# Side-chain changes in a nanobody directed at a TFIIB-type domain-containing protein

The target was a TFIIB-type domain-containing protein from a Verrucomicrobiota bacterium, possibly a single domain of it.

Target sequence: MTQIPILTKWKFVVEFEDDETKEVSGTIGQADTLEQCDGLIEYDTQFHSSHGRTVVNAEAAEICGNCDGAGMVSTVNDGRVICEACSGHLGPISTLRFAR

Starting nanobody (VHH) sequence: QVQLVESGGGSVQAGGSLRLSCAASGSISSNYILGWFRQAPGKEREGVAALFRAFDRSYYANSVKGRFTVSLDNAKNTVYLQMNSLKPEDTALYYCAAAEVTDFSPFSPSSYDYWGQGTQVTVSA

Predicted starting complex, target first:
Amino acid sequence: MTQIPILTKWKFVVEFEDDETKEVSGTIGQADTLEQCDGLIEYDTQFHSSHGRTVVNAEAAEICGNCDGAGMVSTVNDGRVICEACSGHLGPISTLRFAR
Amino acid sequence: QVQLVESGGGSVQAGGSLRLSCAASGSISSNYILGWFRQAPGKEREGVAALFRAFDRSYYANSVKGRFTVSLDNAKNTVYLQMNSLKPEDTALYYCAAAEVTDFSPFSPSSYDYWGQGTQVTVSA
Repeated sequence: MTQIPILTKWKFVVEFEDDETKEVSGTIGQADTLEQCDGLIEYDTQFHSSHGRTVVNAEAAEICGNCDGAGMVSTVNDGRVICEACSGHLGPISTLRFAR
Repeated sequence: QVQLVESGGGSVQAGGSLRLSCAASGSISSNYILGWFRQAPGKEREGVAALFRAFDRSYYANSVKGRFTVSLDNAKNTVYLQMNSLKPEDTALYYCAAAEVTDFSPFSPSSYDYWGQGTQVTVSA
């Protein structure tokens, strides 16, 4: 019996550039809902903007909770099998980019 | 836990192309950043390109933008560096690196926990 992958996670990334050095860095977060991701992204954006950094990208992605976006899972015998929860879906199930 | 093995290095004339591969063993979660670094004799190791798995986000040093492309084959657990329009200045030992991160600087070696042994790239004038 195939189950729908109802167990997903929302991950987000905020990428920012240091105003002086121009070096790019980022942070990753996780939340249960897209709305929570949106709030966390907004908070991080305000935090970095007040600390000499410019946010240059923010995204949220819904990721399969069983394979973590790999499309395959490891077995106890060091093998790999197709993730049945998402039927081998590689990468994010859905994504949302936020205006910078 | 994670082992990285580079291949694909070699010698090429300026203007040529090479494709480096980095095979990863072990489990790579979506929070991993995967990077390519290089080190020429007498110089510090420098970041070249990086890819953040969860979002398929790529980062490039200014010296290689437009010439190098990093990519990932999730099924093979392998990261590639396609190097085009090679210059003598690209001559170096190239390393693959990886880490599971929550905060990251793509071109900082200290952001990475796992390293390969390196593969030599030599570009003749």

The target site comprised strands bearing hydrophobic residues (V13, I28, A61, I63) among charged ones (K11, E15, E23, E59), together with loops around D68 and G91. All structures and effects on binding came from calculation rather than experiment. Each candidate was built from and compared with the incumbent, the best design up to that point.

## F55Y and F104I

Together, F55Y in CDR2 and F104I in CDR3 were predicted to impair binding severely. Binder F55 had rested against target residues 11–13 and 59–61, and binder F104 against target V13, G26 and I28. The candidate could not be placed reliably, and neither change could be blamed individually.

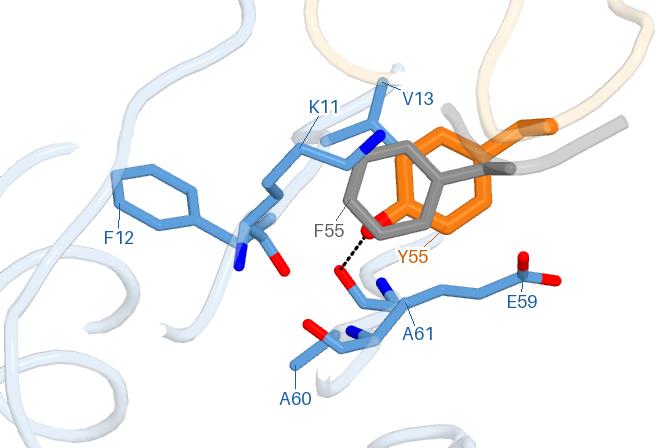
F55Y (old side chain gray, new orange) beside target K11, V13, E59 and A61 (blue). The close-ups each come from a single predicted structure, whose polar contacts are dashed; a bond that most other predictions lack is treated as absent in the text.

## F52I, F55Y, R57N and F104I

Combining F52I, F55Y, R57N and F104I was expected to reduce affinity sharply. Binder F52 had touched target V13 and I28, while binder R57 had formed a salt bridge with target E15. Again no dependable binding geometry emerged, and the starting design remained the incumbent.

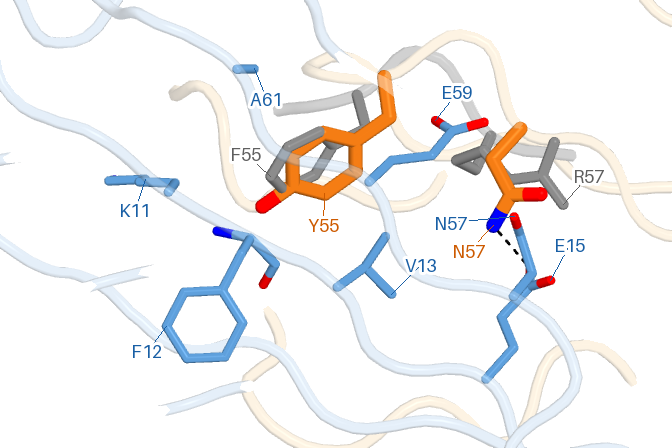
F55Y and R57N with target V13, E15, N57 and E59.

## R53S

R53S in CDR2 left predicted binding about the same and was not kept. Serine lost arginine's hydrogen bond to the target D68 backbone. New hydrogen bonds elsewhere, including those from binder framework residue N74 to target A70 and R80, may have compensated.

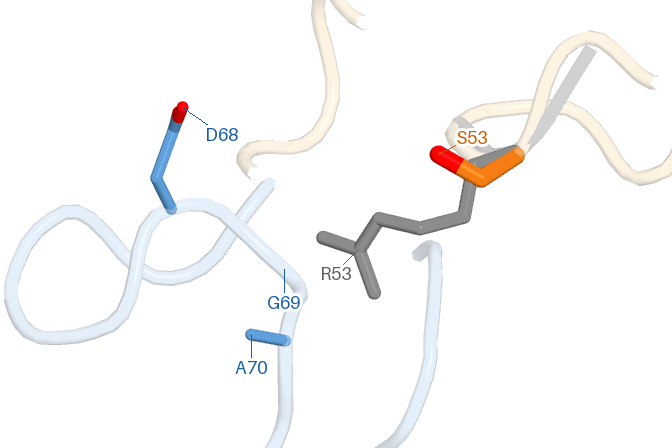
R53S near target D68, G69 and A70.

## R57V

With R57V in CDR2, the modelled interaction hardly changed, and the incumbent stood. Valine only grazed target E15, N57 and E59. It gave up the E15 salt bridge but also removed a positive charge near target R97, effects that perhaps cancelled.

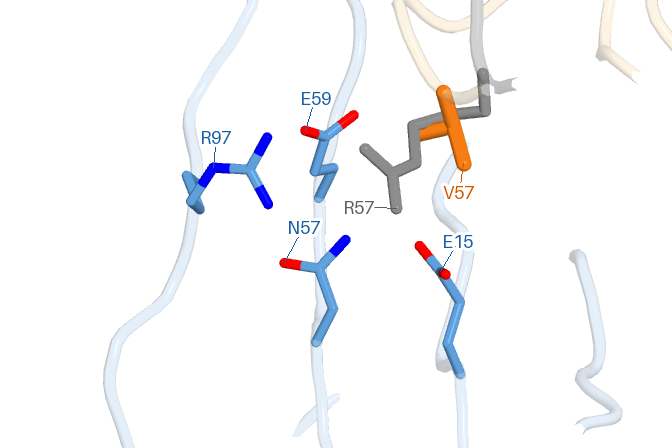
R57V among target E15, N57, E59 and R97.

## F104Y

F104Y was equivalent by the score and was not adopted. Tyrosine preserved the contacts with target V13, G26 and I28 and the main-chain hydrogen bond to G26, so its hydroxyl apparently added little.

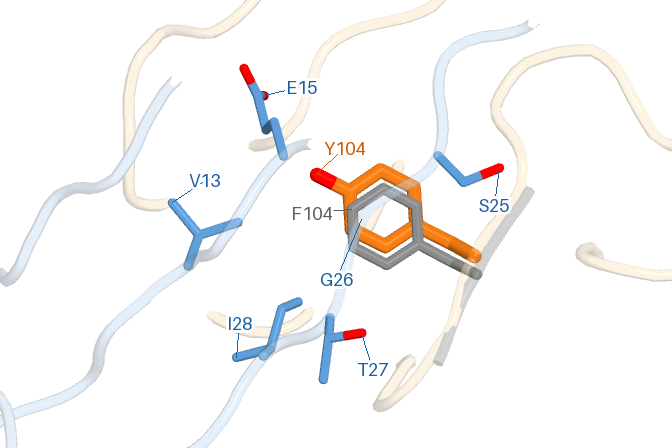
F104Y alongside target V13, G26 and I28.

## V101T

V101T in CDR3 was not expected to alter affinity and was set aside. Valine and the similarly shaped threonine both merely brushed target I28, consistent with a peripheral position.

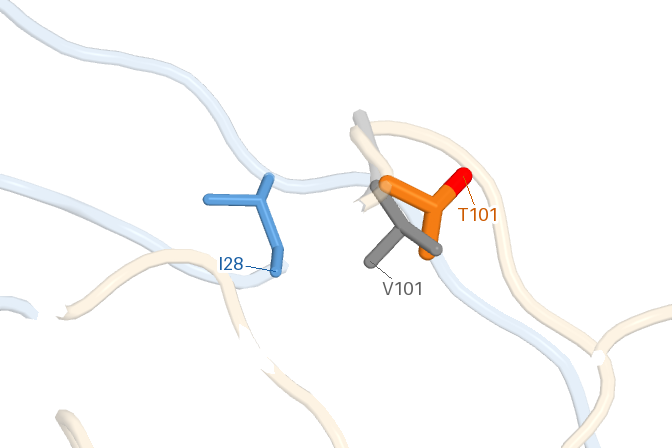
V101T next to target I28.

## F55R and D103L

Pairing F55R with D103L was predicted to diminish binding greatly, and both were discarded. No reliable complex was obtained. Binder D103 in CDR3 had only skimmed target G26 and T27, whereas F55 had covered target V13 and A61. A charge may have suited that nonpolar patch poorly, although the changes were not separated.

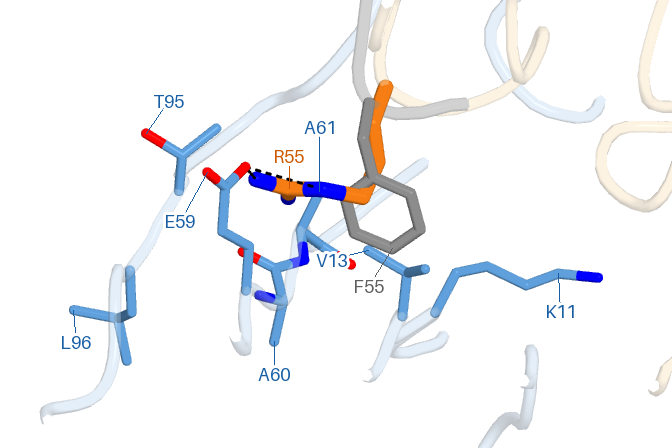
F55R with target K11, V13, E59 and A61.

## F55I

F55I was predicted to improve binding, and this candidate became the incumbent. Isoleucine retained phenylalanine's contacts except that with target F12, while binder A54 and D103 gained contacts with target K11 and T27, respectively. A smaller hydrophobic side chain may have let the loops settle closer.

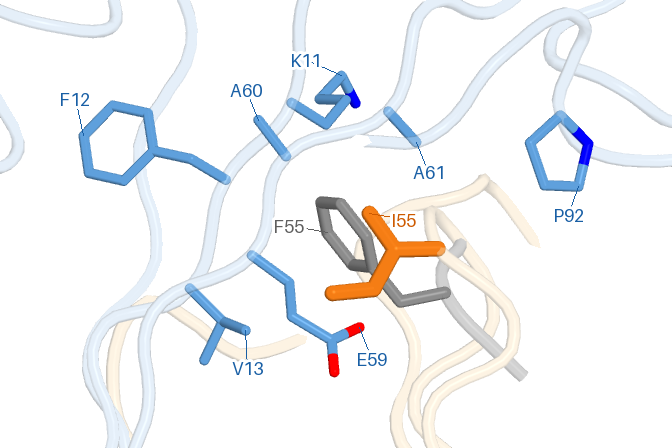
F55I beside target K11, F12, V13, E59 and A61.

## F52L, A54L and D103E

With F52L, A54L and D103E, the modelled interaction got stronger, and all three were carried forward. In CDR2, A54 had reached only target K11, but L54 also met V13, I28, A61 and I63. Binder L52 kept target V13 and lost I28, while binder E103 made only glancing contact with target G26 and T27. Wider hydrophobic coverage by L54 was a plausible but unisolated cause.

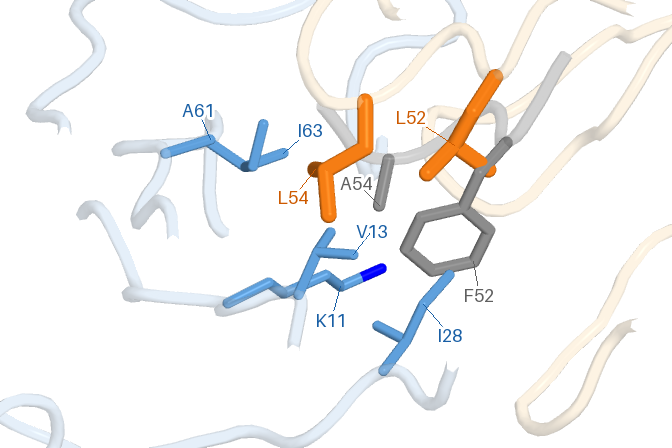
A54L and F52L with target K11, V13, I28, A61 and I63.

## S29N

S29N in CDR1 had no clear effect on predicted affinity and was dropped. Asparagine lay against target D68 and hydrogen-bonded to it, where serine had scarcely reached. Such a bond may only repay the cost of displacing water.

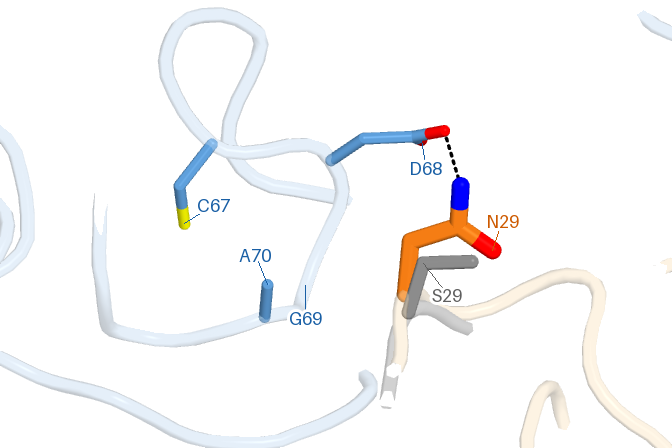
S29N by the target loop spanning C67 to A70.

## I55M

I55M tied with the incumbent by the score and did not replace it. Methionine kept target V13 and E59 and added A60 and A61. Losses elsewhere, including the main-chain hydrogen bond between binder S30 and target D68, may have offset this longer reach.

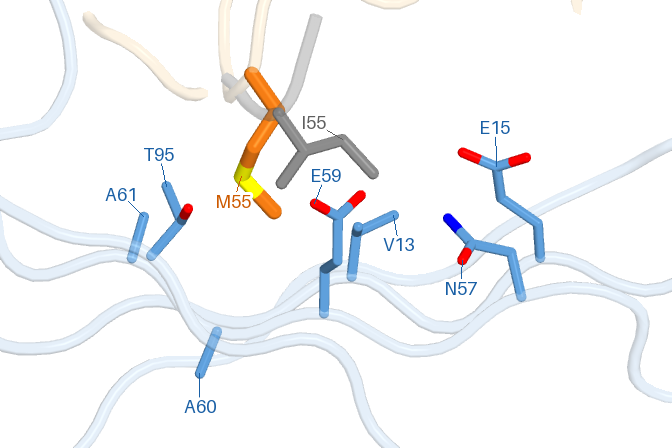
I55M near target V13, E59, A60 and A61.

## P106M

Predicted binding was essentially unchanged by P106M in CDR3, which was not retained. Proline had lightly touched target V24 and S25, and methionine remained at the margin, grazing only V24.

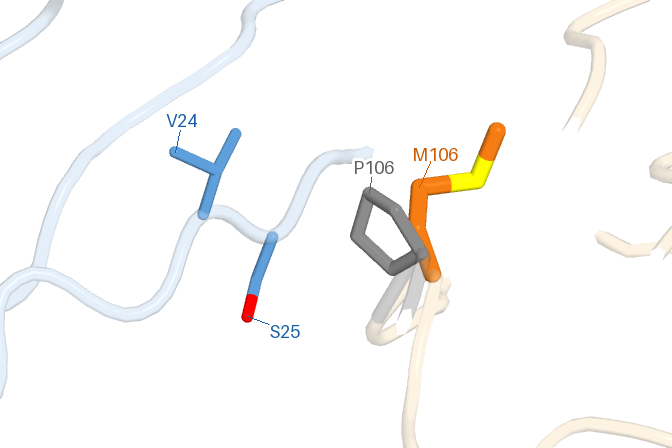
P106M beside target V24 and S25.

## R53K, D56N, R57N and S105T

The set R53K, D56N, R57N and S105T was expected to enhance affinity and entered the incumbent. Binder N57 replaced the salt bridge to target E15 with a hydrogen bond. In CDR3, T105 kept serine's hydrogen bond to target S25 and, being a methyl group larger, also contacted target E23. Binder position 53 stayed marginal and 56 had no lasting contact. No single change could be credited.

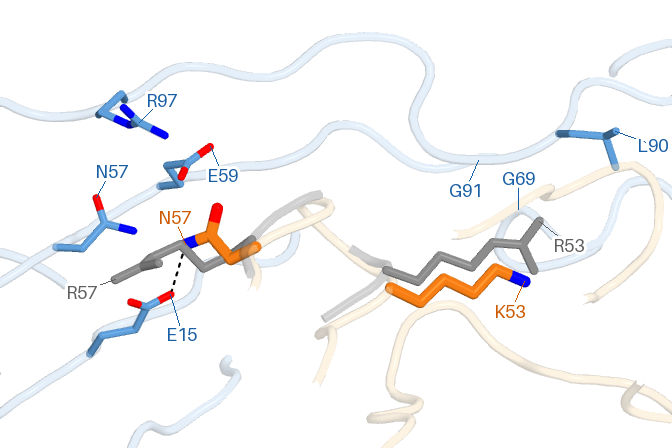
R57N and R53K with target E15, E59, G69 and L90.

## F104L

F104L made the modelled interaction weaker and was rejected. Leucine held the main-chain hydrogen bond and contact with target G26 but lost V13 and T27. Since tyrosine had been tolerated earlier, a broad aromatic ring probably fitted this surface better.

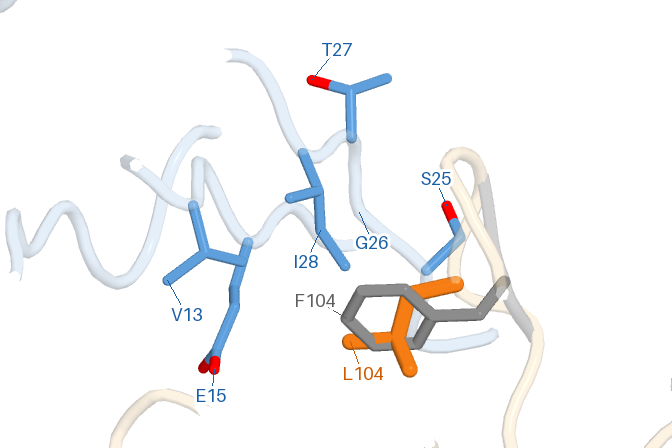
F104L facing target V13, G26 and T27.

## I55K and F104L

The candidate carrying I55K and F104L was far inferior by the score and was discarded. Binder L104 again lacked contact with target V13 and T27. Binder K55 kept target V13 and E59 and gained a salt bridge to E15. Nevertheless, the decline exceeded that from F104L alone, suggesting that placing a charge against V13 cost more than the bridge returned.

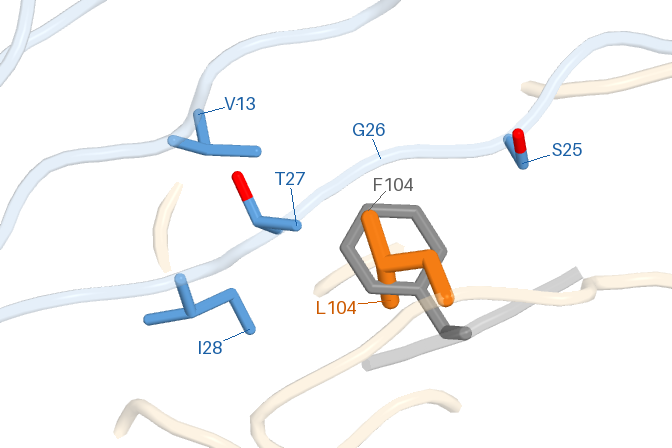
F104L with target V13, G26, T27 and I28.

## Y32F, I33L, I55T and S111T

Jointly, Y32F, I33L, I55T and S111T were predicted to be neutral for binding, so the incumbent stayed. Binder positions 32 and 33 in CDR1 and 111 in CDR3 had no persistent target contact before or after. Threonine, branched like isoleucine, maintained the contacts of position 55 with target V13 and E59.

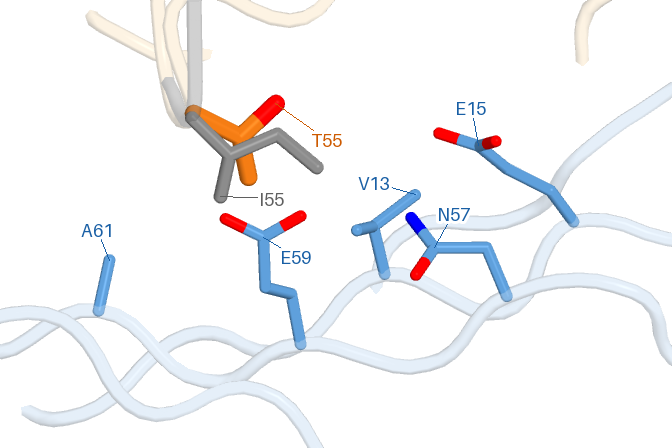
I55T near target V13, E15 and E59.

## L52F, L54Y, I55Y and F104E

L52F, L54Y, I55Y and F104E together were expected to reduce affinity markedly and were not kept. The CDR2 aromatics found new contacts, but the nanobody shifted, losing the hydrogen bonds from its S30 and N31 to target K11 and from S30 to target D68. Binder E104 lost the main-chain bond to target G26. Crowding in CDR2 and removal of the CDR3 ring may both have contributed.

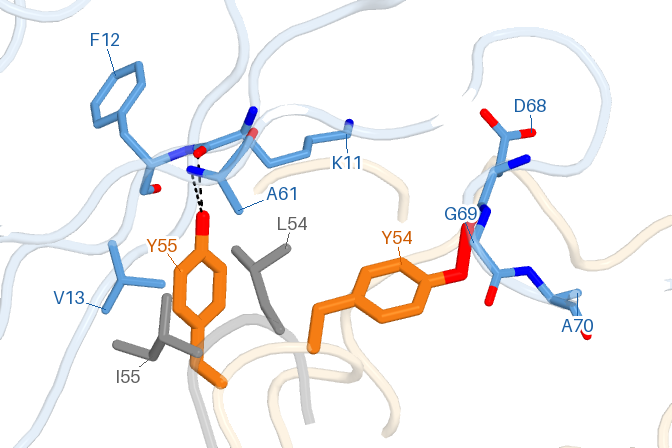
I55Y and L54Y among target K11, F12, V13, A61 and G69.

## L34F and S111T

L34F in CDR1, combined with S111T, was predicted to boost binding, and both were adopted. Neither position contacted the target consistently before or after, and binder L54 and N74 lost touch with target V13 and L90, respectively. The contacts did not explain the gain.

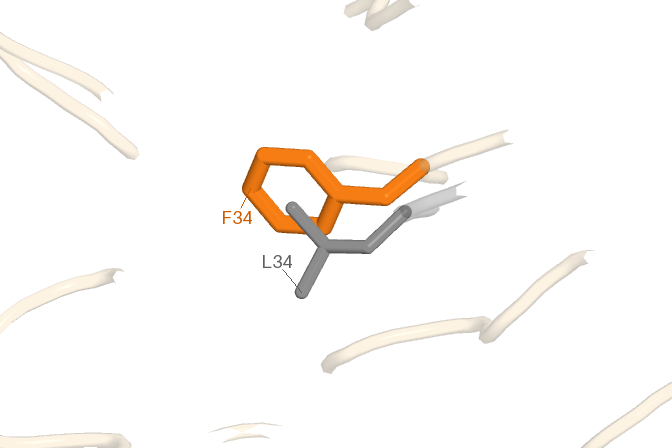
L34F, with no target residue near enough to be drawn.

## The resulting design

This last candidate was the best overall, far superior to the start by the score, and its interface was predicted with confidence. It carried L34F, F52L, R53K, A54L, F55I, D56N, R57N, D103E, S105T and S111T.

Final sequence: QVQLVESGGGSVQAGGSLRLSCAASGSISSNYIFGWFRQAPGKEREGVAALLKLINNSYYANSVKGRFTVSLDNAKNTVYLQMNSLKPEDTALYYCAAAEVTEFTPFSPSTYDYWGQGTQVTVSA

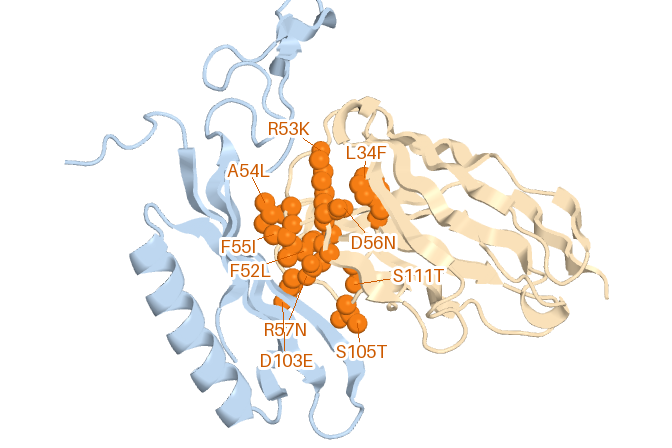
The final complex, with the target pale blue, the binder pale orange and side chains differing from the start as orange spheres.

## What the predictions favored

The predictions favored medium-sized aliphatic side chains at binder positions 52, 54 and 55, covering target V13, I28 and A61. In CDR3 they favored an aromatic ring at 104, with T102 and F104 forming main-chain hydrogen bonds to target I28 and G26, and a small hydroxyl-bearing residue at 105 bonding to target S25.

Polar side chains completed the interface: binder S30 and N31 bonded to target K11, S30 also to target D68, and binder N57 and Y59 to target E15. A salt bridge from binder position 57 was dispensable, and single changes at 29, 53, 101 and 106 made little difference.

The models argued against replacing the ring at binder position 104. They also disfavored a positive charge or tyrosine at 55 and a cluster of aromatics across 52, 54 and 55, although those were tried only alongside other changes.